Predicted effects of sequence changes in a minibinder against an ACT domain-containing protein

The target was an ACT domain-containing protein from a freshwater metagenome, and the sequence used may be one domain of a longer protein. ACT domains are small folds that often bind small ligands and regulate the proteins that carry them. The binder was a minibinder of 94 residues. Every structure and binding effect reported here was computed; nothing was measured.

Target sequence: MRSIGEAKTSYYLNLKVSDESGVLAAISNEFAKHDVSIQAVRQDGEGDAASLIIRTHEAPESRLRATVEALESMTAVREVLGVMRVEGAGA

Starting binder sequence: SRLLNFPITRKKMEKLFERMGVEYEVRPVEDMPGGLYADDGYYFKFKVDNKTYYQQFPSDDKPSKDETILIVAVLADAFGLSEDEIIDKLEEIQ

Modelled complex:
């Protein structure tokens, strides 16, 4: 029996990442593995570490949670600094 | 990226929402739907363009630099403004 009505949401994530080439590609691949689409990415900060602000498209809550857990285990992701939830059309 | 010289407090957020004509609620994080939230604090629930935002704040009302970066980014996206414009609006509020 399948779960019906699993909520779909989008999130903003703030990730502290190593300032090296290929990190964004690795993060994008992690989202792809969980079938979560990225709507926008912005890099902020200077030095040997940067903040990546990522907004996702809507996805099932469980898939978003799995993605964040996987990001937390990536060597290139030094810290998940924050998470903000968004619900609604066009997310 | 522009540095803030002041904390984004609950009061500043409330005045911002009032100026922007946005209805909002303030709830403890324990009331947050889903499972991705901080262990302590509160959130604003507010609606813009048929989207509902759940923007978390620490209970001591002193967001860190990293928390502030995300707060400003979310506000900019929600209102369709640049981050500089959001910071300008927050600076105008006492």
């Amino acid at each position: 029996m399948r779960s019906i009505g699993e909520a779909k949401t989008s999130y903003y994530l703030n990730l502290k990442v190593s300032d090296e080439s290929g990190v964004l590609a690795a993060i994008s691949n992690e989202f792809a593995k969980h079938d979560v689409s990225i709507q926008a990415v912005r890099q902020d900060g200077e030095g040997d570490a940067a903040s990546l602000i990522i907004r996702t498209h809507e996805a099932p809550e469980s898939r978003l949670r799995a993605t964040v857990e996987a990001l937390e285990s990536m060597t290139a992701v030094r810290e998940v600094l924050g998470v903000m939830r968004v619900e609604g059309a066009g997310a | 990226s522009r540095l803030l010289n002041f904390p984004i407090t609950r009061k500043k957020m409330e005045k911002l929402f009032e100026r922007m004509g946005v209805e909002y609620e303030v709830r403890p994080v324990e009331d947050m739907p889903g499972g991705l939230y901080a262990d302590d604090g509160y959130y604003f629930k507010f609606k813009v363009d048929n989207k509902t935002y759940y923007q978390q704040f620490p209970s001591d009302d002193k967001p860190s630099k990293d928390e502030t970066i995300l707060i400003v980014a979310v506000l900019a996206d929600a209102f369709g403004l640049s981050e500089d414009e959001i910071i300008d609006k927050l600076e105008e509020i006492q």

The target site combined an apolar patch with a ring of charge. Target residues Ile53, Leu81, Val83, Met84 and Val86 supplied most of the greasy surface, with target Tyr11 and Tyr12 nearby. Around them lay the target's basic Arg42, Arg55, Arg65 and Arg85 and its acidic Asp44 and Glu87. In the starting model, the binder's third strand ran beside the target strand holding Arg85 and Glu87, joined to it by backbone hydrogen bonds from binder Thr52 and Tyr54. The binder's second helix covered the apolar patch, its third helix approached target Arg42, and a loop around binder Pro33 and Leu36 reached target Arg85, Arg65 and Tyr11. Each candidate below was compared with the baseline, the best design up to that point.

The first candidate carried Tyr54Trp + Leu70Lys + Ile71Arg. In the starting design, which served as the baseline, strand residue Tyr54 shared backbone hydrogen bonds with target Arg85, lay against target Arg85 and Glu87, and hydrogen-bonded to Glu87. On helix 2, Leu70 sat among target Asn14, Ile53, Gly82, Val83 and Met84, while Ile71 only grazed target Met84. The candidate was predicted to bind much worse, and the baseline was kept. The model gave no reliable placement for the new side chains, so no new contacts can be described. One likely factor is the charge placed on helix 2 beside an apolar surface, though the three swaps cannot be separated.

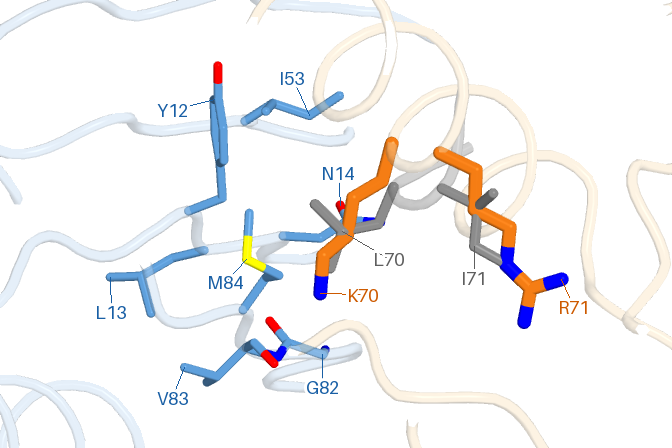
Close-up of Leu70Lys and Ile71Arg, with the old side chains in gray, the new ones in orange and target residues Tyr12, Leu13, Asn14, Ile53, Gly82, Val83 and Met84 in blue. Only one of the repeated predictions is pictured each time, with dashes for its possible hydrogen bonds; the discussion ignores those that don't recur across predictions.

The next candidate combined Pro33Asp + Leu70Ile. Loop residue Pro33 made a backbone hydrogen bond to target Arg85 and rested on it; Leu70 filled the apolar patch as before. The predicted effect was negative, and the baseline stayed in place. Asp33 kept only marginal contact with target Ile4 and Arg85. Ile70 reached target Tyr12 but lost Gly82 and Met84. Binder Asp66 gained a hydrogen bond to target Ser51 and lost its contact with target Leu81. Reduced contact at both changed positions may explain the result, with neither swap isolated.

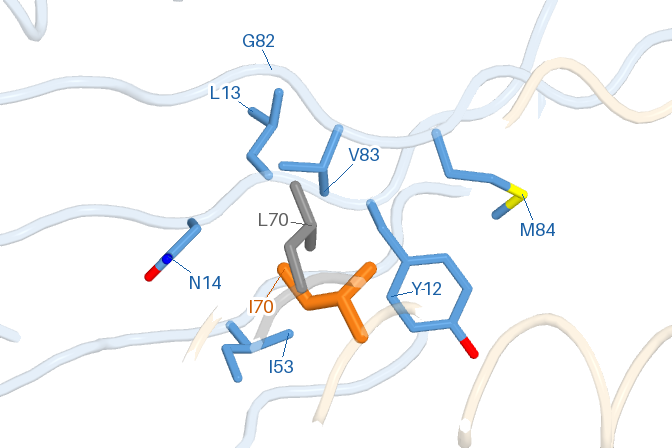
Close-up of Leu70Ile with target residues Tyr12, Leu13, Asn14, Ile53, Gly82, Val83 and Met84.

Ser1Phe + Gln55His + Ala73Glu came next. Ser1, in the N-terminal loop, hydrogen-bonded to target Asp44; strand residue Gln55 lay against target Met84; and Ala73 on helix 2 made slight contact with target Arg42 and Ile53. Predicted binding was weaker, so the baseline did not change. Glu73 formed a salt bridge with target Arg42 and covered Ile53, and His55 kept its contact with Met84. Phe1 only brushed target Arg42. The loss of a polar partner for target Asp44 is one possible reason, since phenylalanine's side chain cannot hydrogen-bond as serine's can.

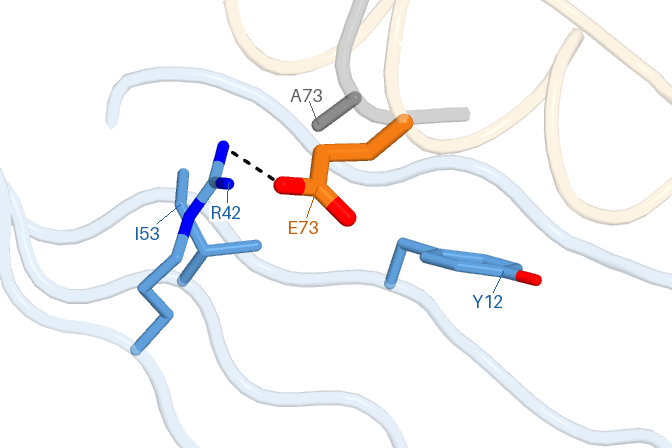
Close-up of Ala73Glu with target residues Tyr12, Arg42 and Ile53.

Another candidate brought in Met32Glu + Gly34Asn + Tyr53Met. Loop residue Met32 had no steady target contact, neighboring Gly34 skimmed target Glu61, Arg65 and Arg85, and Tyr53 on strand 3 lay on target Val86. Predicted binding was essentially unchanged, and the baseline was retained. Glu32 formed a salt bridge with target Arg85, Asn34 made a backbone hydrogen bond to target Arg65, and Met53 touched both Met84 and Val86 of the target. Against these gains, binder Pro33 lost its packing on target Arg85, and binder Leu36 moved off target Tyr11 and Val68. The gains and losses may have offset each other.

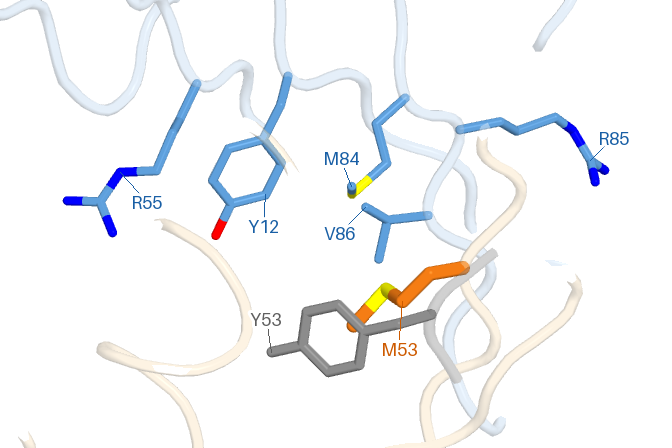
Close-up of Tyr53Met with target residues Tyr12, Arg55, Met84, Arg85 and Val86.

Ser1Lys + Ile69Met then tested the first residue again alongside helix 2. Ser1 hydrogen-bonded to target Asp44, and Ile69 lay against target Ile53. The pair was predicted to impair binding, leaving the baseline as it was. Lys1 formed a salt bridge with target Asp44 but also came close to target Arg42, which carries the same charge. Met69 shifted from Ile53 to Asp44 on the target. That shift, from an apolar neighbor to a charged one, suits methionine poorly and may have contributed.

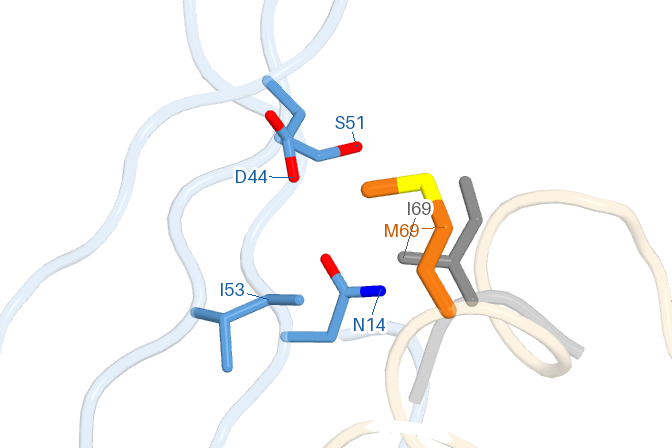
Close-up of Ile69Met with target residues Asn14, Asp44, Ser51 and Ile53.

In the candidate with Asn50Asp + Leu70Tyr, the first position was a loop residue in slight contact with target Glu87, Gly88 and Ala89, and the second was the leucine buried against target Asn14, Ile53, Gly82, Val83 and Met84. This candidate was predicted to bind worse than the baseline, which was kept. Asp50 still made only light contact with target Glu87 and Gly88. Tyr70 hydrogen-bonded to the backbone of target Tyr12 and Met84, but no longer packed against Gly82, Val83 or Met84. Its polar hydroxyl may suit this mostly apolar patch poorly, although Asn50Asp could also have played a part.

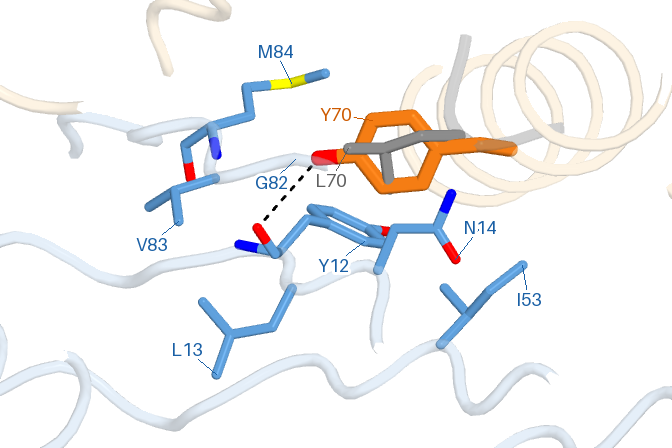
Close-up of Leu70Tyr with target residues Tyr12, Leu13, Asn14, Ile53, Gly82, Val83 and Met84.

Tyr54His + Glu83Tyr changed strand 3 and helix 3 together. Tyr54 held target Arg85 and Glu87 as described above; Glu83 formed a salt bridge with target Arg42 but sat near the like-charged target Asp44. The swaps were expected to hurt binding, and the baseline stood. His54 reproduced all of the tyrosine's listed contacts, so those contacts do not explain the drop. Tyr83 lay against target Arg42 without a salt bridge, and this lost charge pairing is a plausible cause.

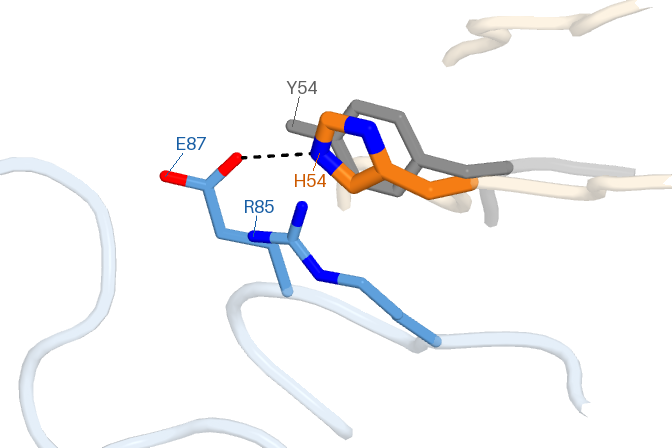
Close-up of Tyr54His with target residues Arg85 and Glu87.

The following candidate joined Leu70Phe + Glu83Asp. Leu70 occupied the apolar patch, and Glu83 paired with target Arg42 while lying close to target Asp44. Predicted binding was stronger, and this candidate became the new baseline. Phe70 kept every contact of the leucine and added Tyr12 and Leu13 of the target. Asp83 kept the salt bridge with Arg42, and the close approach to Asp44 was no longer seen. The larger, fully apolar aromatic ring probably covered the patch better, but the two swaps were not tested apart.

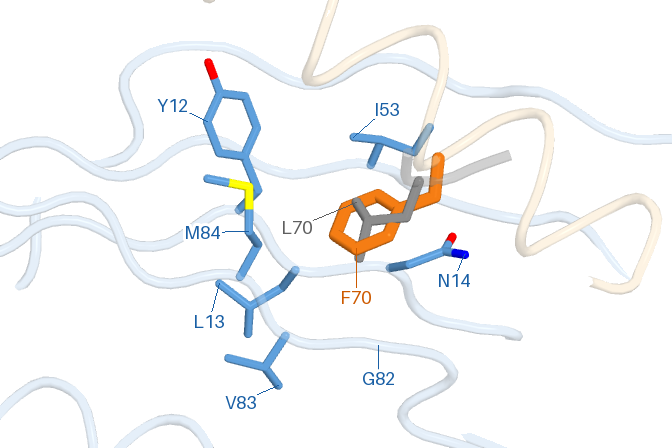
Close-up of Leu70Phe with target residues Tyr12, Leu13, Asn14, Ile53, Gly82, Val83 and Met84.

Against this new baseline, Thr52Arg + Tyr54Leu altered two strand 3 residues. Thr52 shared backbone hydrogen bonds with target Glu87, and Tyr54 combined backbone bonding to target Arg85 with side-chain contact to Arg85 and Glu87. The predicted effect was strongly negative, and the baseline was unchanged. Arg52 kept the backbone link and added a salt bridge with target Glu87. Leu54 kept only its backbone link to Arg85. The added salt bridge evidently did not compensate in the model, perhaps because leucine offers neither an aromatic ring nor a polar group.

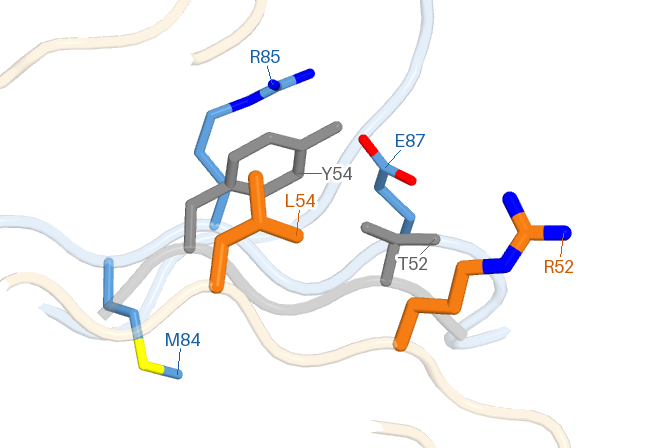
Close-up of Thr52Arg and Tyr54Leu with target residues Met84, Arg85 and Glu87.

Tyr54Met + Ile69Leu revisited the same tyrosine, with its contacts to target Arg85 and Glu87, together with Ile69, which now lay against target Asp44. The candidate was predicted to bind worse, so the baseline was carried on. Met54 retained the backbone bonds and the packing on Arg85 but lost Glu87 entirely. Leu69 made only faint contact with target Asp44 and Ile53. Methionine cannot replace tyrosine's hydrogen bond to Glu87, which may account for part of the loss.

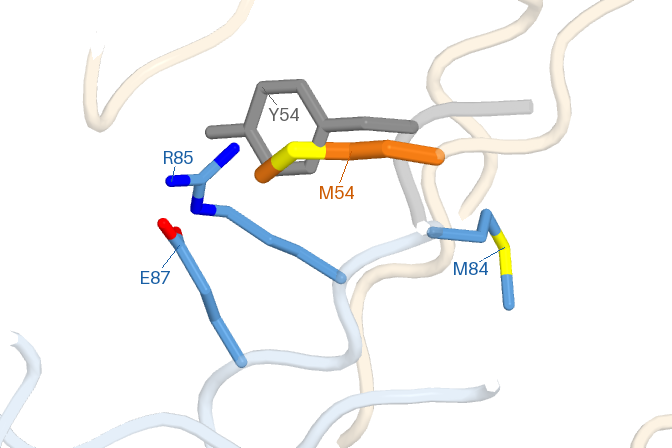
Close-up of Tyr54Met with target residues Met84, Arg85 and Glu87.

The next set was Leu36Glu + Lys51Glu + Phe70Met. Leu36 in the loop touched target Tyr11, Arg65 and Val68. Lys51 on strand 3 lay on target Val86 and Ala89 but close to the like-charged target Arg55. Phe70 covered the apolar patch from target Tyr12 to Met84. Predicted binding was weaker, and the baseline remained. Glu36 and Glu51 formed salt bridges with target Arg65 and Arg55 respectively, while Met70 lost only Ile53 from the phenylalanine's contacts. Elsewhere, binder Asp66 lost a salt bridge with target Lys16. Replacing an aromatic ring with a flexible chain may have cost more than the new charge pairs returned.

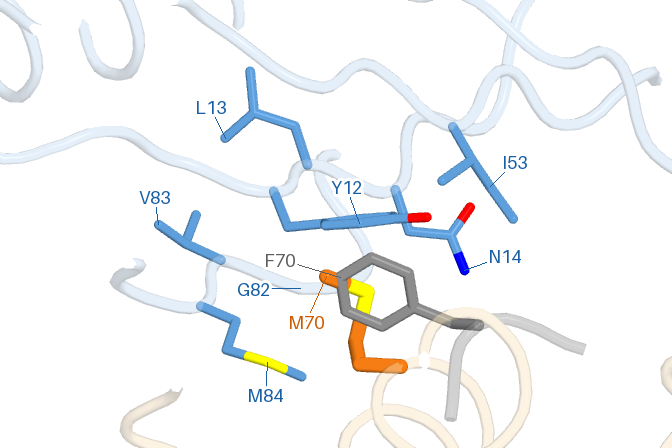
Close-up of Phe70Met with target residues Tyr12, Leu13, Asn14, Ile53, Gly82, Val83 and Met84.

Leu36Phe + Thr52Lys was then modelled. Leu36 again touched target Tyr11, Arg65 and Val68, and Thr52 was held to target Glu87 by backbone hydrogen bonds. The pair was expected to hurt binding, and the baseline was not replaced. Phe36 contacted target Val68 and Val83 but gave up Tyr11 and Arg65. Lys52 kept the backbone link without forming a salt bridge to Glu87. The bulkier ring at position 36 may not fit the leucine's place, though the effect of Thr52Lys is not separable.

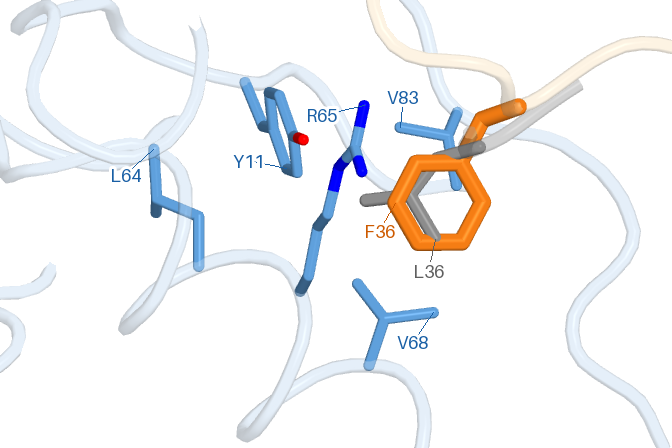
Close-up of Leu36Phe with target residues Tyr11, Leu64, Arg65, Val68 and Val83.

Ala73Tyr + Asp77Ala changed two helix 2 residues. Ala73 made light contact with target Arg42 and Ile53; Asp77 hydrogen-bonded to target Tyr12, lay against it and formed a salt bridge with target Arg55. Predicted binding was about the same, and the baseline was kept. Tyr73 packed against Tyr12, Arg42 and Ile53 of the target, whereas Ala77 retained only packing on Tyr12. The larger surface of Tyr73 may have balanced the polar contacts lost at position 77.

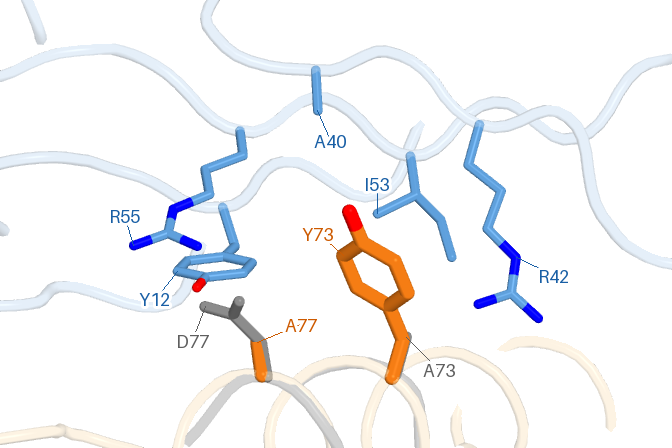
Close-up of Ala73Tyr and Asp77Ala with target residues Tyr12, Ala40, Arg42, Ile53 and Arg55.

Thr52Asp + Tyr54Asp placed acids at two strand positions that both contacted target Glu87, Thr52 through its backbone and Tyr54 also through its side chain. The candidate was predicted to bind far worse, and the baseline stayed. Both residues kept their backbone hydrogen bonds, to target Glu87 and Arg85 respectively, but Asp54 lost all the tyrosine's side-chain contacts. Repulsion between the new negative charges and Glu87 is a likely contributor.

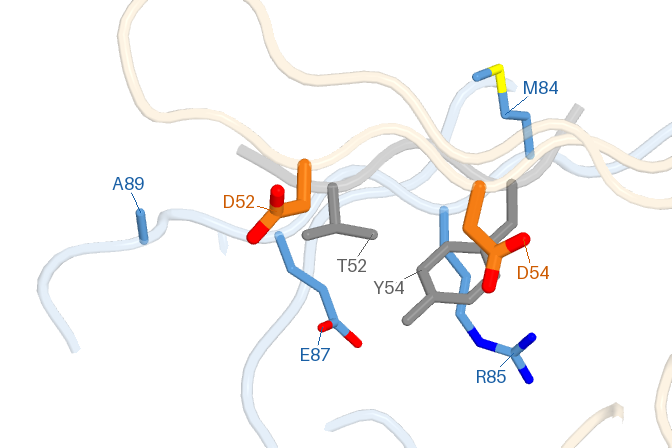
Close-up of Thr52Asp and Tyr54Asp with target residues Met84, Arg85, Glu87 and Ala89.

Val74Asp + Asp77Glu returned to helix 2. Val74 lay against target Tyr12 and Met84, and Asp77 bonded to target Tyr12 and paired with target Arg55. Predicted binding was much weaker, so the baseline did not move. Asp74 stayed beside Tyr12 and Met84, while Glu77 kept its contacts with Tyr12 but lost the salt bridge with Arg55. Placing a charged group against apolar Met84 is a probable reason, with the change at position 77 a possible second one.

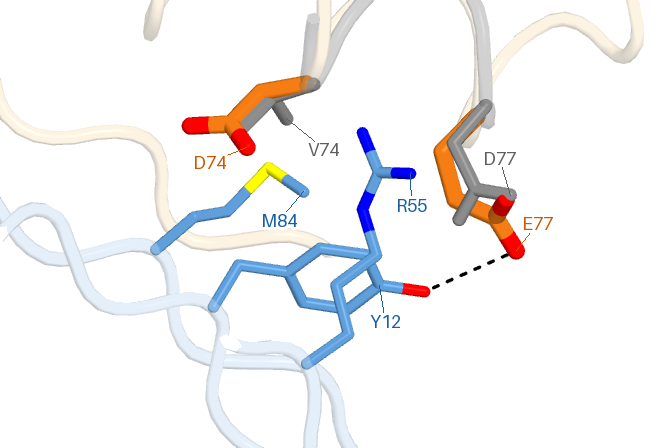
Close-up of Val74Asp and Asp77Glu with target residues Tyr12, Arg55 and Met84.

Met32Tyr + Lys51Glu followed. Met32 had no steady contact with the target, and Lys51 sat on target Val86 and Ala89 near the like-charged Arg55. The pair was predicted to improve binding and became the new baseline. Tyr32 packed on target Arg85 and its side chain hydrogen-bonded to that residue's backbone. Glu51 formed a salt bridge with target Arg55 and still covered Val86. Exchanging a like-charge approach for an opposite-charge pair probably helped, as may the new tyrosine contacts.

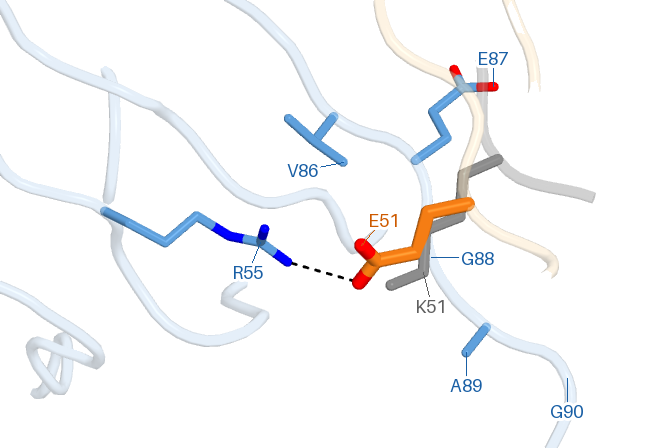
Close-up of Lys51Glu with target residues Arg55, Val86, Glu87, Gly88, Ala89 and Gly90.

Three helix 2 positions changed in Ile69Arg + Ala73Val + Ala76Ser. By this point Ile69 had only slight contact with target Asp44 and Ile53, Ala73 lay on target Arg42, and Ala76 had no steady target contact. The predicted effect was positive, and the candidate was adopted as the baseline. Arg69 formed a salt bridge with target Asp44, Val73 covered both Arg42 and Ile53, and Ser76 hydrogen-bonded to Arg42. Binder Asp77 also gained a salt bridge with target Arg42. Better matching of polar and charged partners is the likely theme, without credit to any single swap.

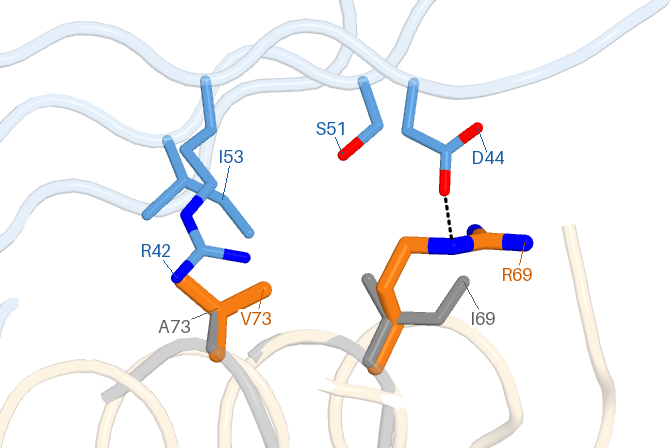
Close-up of Ile69Arg and Ala73Val with target residues Arg42, Asp44, Ser51 and Ile53.

Gly34Ala + Gly35Arg + Leu36Glu was tried in the loop. Gly34 made light contact with target Glu61, Arg65 and Arg85, Gly35 barely met Arg65, and Leu36 now lay on target Tyr11 alone. Predicted binding was nearly level with the baseline, which was retained. Glu36 gained packing and a salt bridge with target Arg65, while Arg35 found no steady partner. Binder Tyr32 moved its hydrogen bond from the backbone of target Arg85 to that of Val83 and lost its packing on Arg85. That loss may have cancelled the new charge pair.

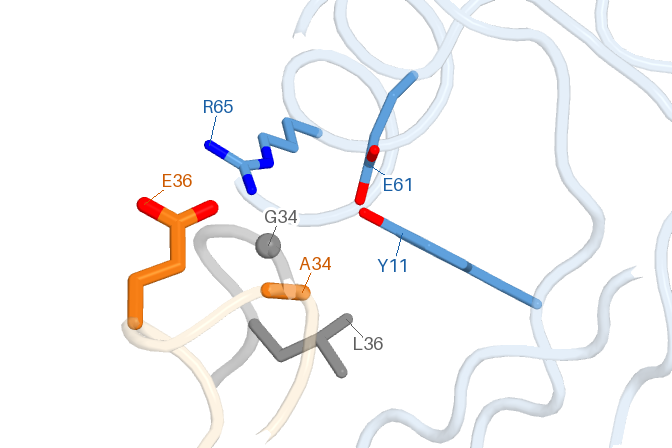
Close-up of Gly34Ala and Leu36Glu, with the old binder laid onto the new pose and target residues Tyr11, Glu61 and Arg65 shown.

Tyr32Phe + Arg69His altered two residues already in the baseline: Tyr32, which packed on target Arg85 and hydrogen-bonded to its backbone, and Arg69, which formed a salt bridge with target Asp44. The predicted change was negligible, and the baseline was kept. Phe32 still packed on Arg85 but, lacking a hydroxyl, lost the hydrogen bond. His69 hydrogen-bonded to Asp44 and lay against it, so a polar partner for that acid was preserved, which may be why little changed.

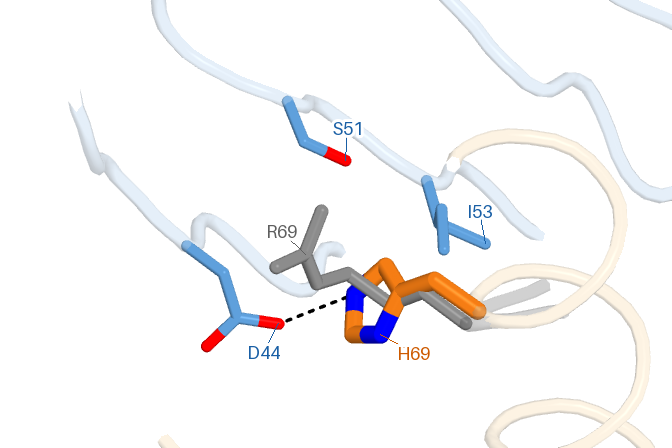
Close-up of Arg69His with target residues Asp44, Ser51 and Ile53.

The best design overall was therefore the one that introduced Ile69Arg + Ala73Val + Ala76Ser on top of the earlier gains. Relative to the start it carried Met32Tyr, Lys51Glu, Ile69Arg, Leu70Phe, Ala73Val, Ala76Ser and Glu83Asp, and it was predicted to bind far better.

Final binder sequence: SRLLNFPITRKKMEKLFERMGVEYEVRPVEDYPGGLYADDGYYFKFKVDNETYYQQFPSDDKPSKDETRFIVVVLSDAFGLSDDEIIDKLEEIQ

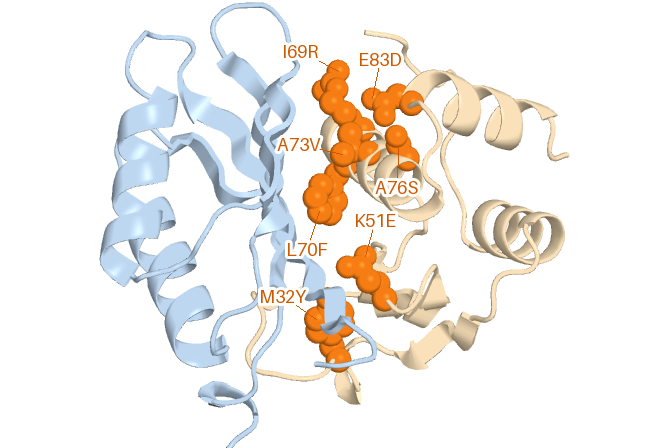
The whole final complex, with the target in pale blue, the binder in pale orange and the side chains that differ from the start as orange spheres.

Taken together, the predictions favor a binder that covers the target's apolar patch with apolar side chains and meets its charged rim with opposite charge. At the center, position 70 favored phenylalanine: leucine served in the starting design, while candidates with isoleucine, methionine, tyrosine or lysine there all fared worse, though always with other swaps present. Position 74 is best left apolar, since the candidate with aspartate there fell sharply. Position 73 suited valine, and tyrosine appeared tolerable.

On strand 3, the backbone pairing of binder residues 52 and 54 with target Glu87 and Arg85 is worth keeping but was not sufficient. Tyrosine at position 54 was the safest choice: tryptophan, histidine, leucine, methionine and aspartate all appeared in weaker candidates, and the histidine case shows that the listed contacts do not tell the whole story. Added acid near target Glu87 is best avoided.

Around the rim, target Arg42 favored an acid at position 83 and a small polar residue at 76, and target Asp44 favored arginine or histidine at 69 and serine at position 1. Glutamate at position 51 suited target Arg55, although it also appeared in one weaker candidate. Aspartate at position 77 is a sensible default for target Tyr12 and the nearby arginines; alanine was tolerated in one combination. In the loop, proline at 33 and an aromatic residue at 32 both suited target Arg85, while position 36 remains unsettled between leucine and glutamate. Because nearly every lesson comes from combined swaps, testing these positions singly would be the natural next step.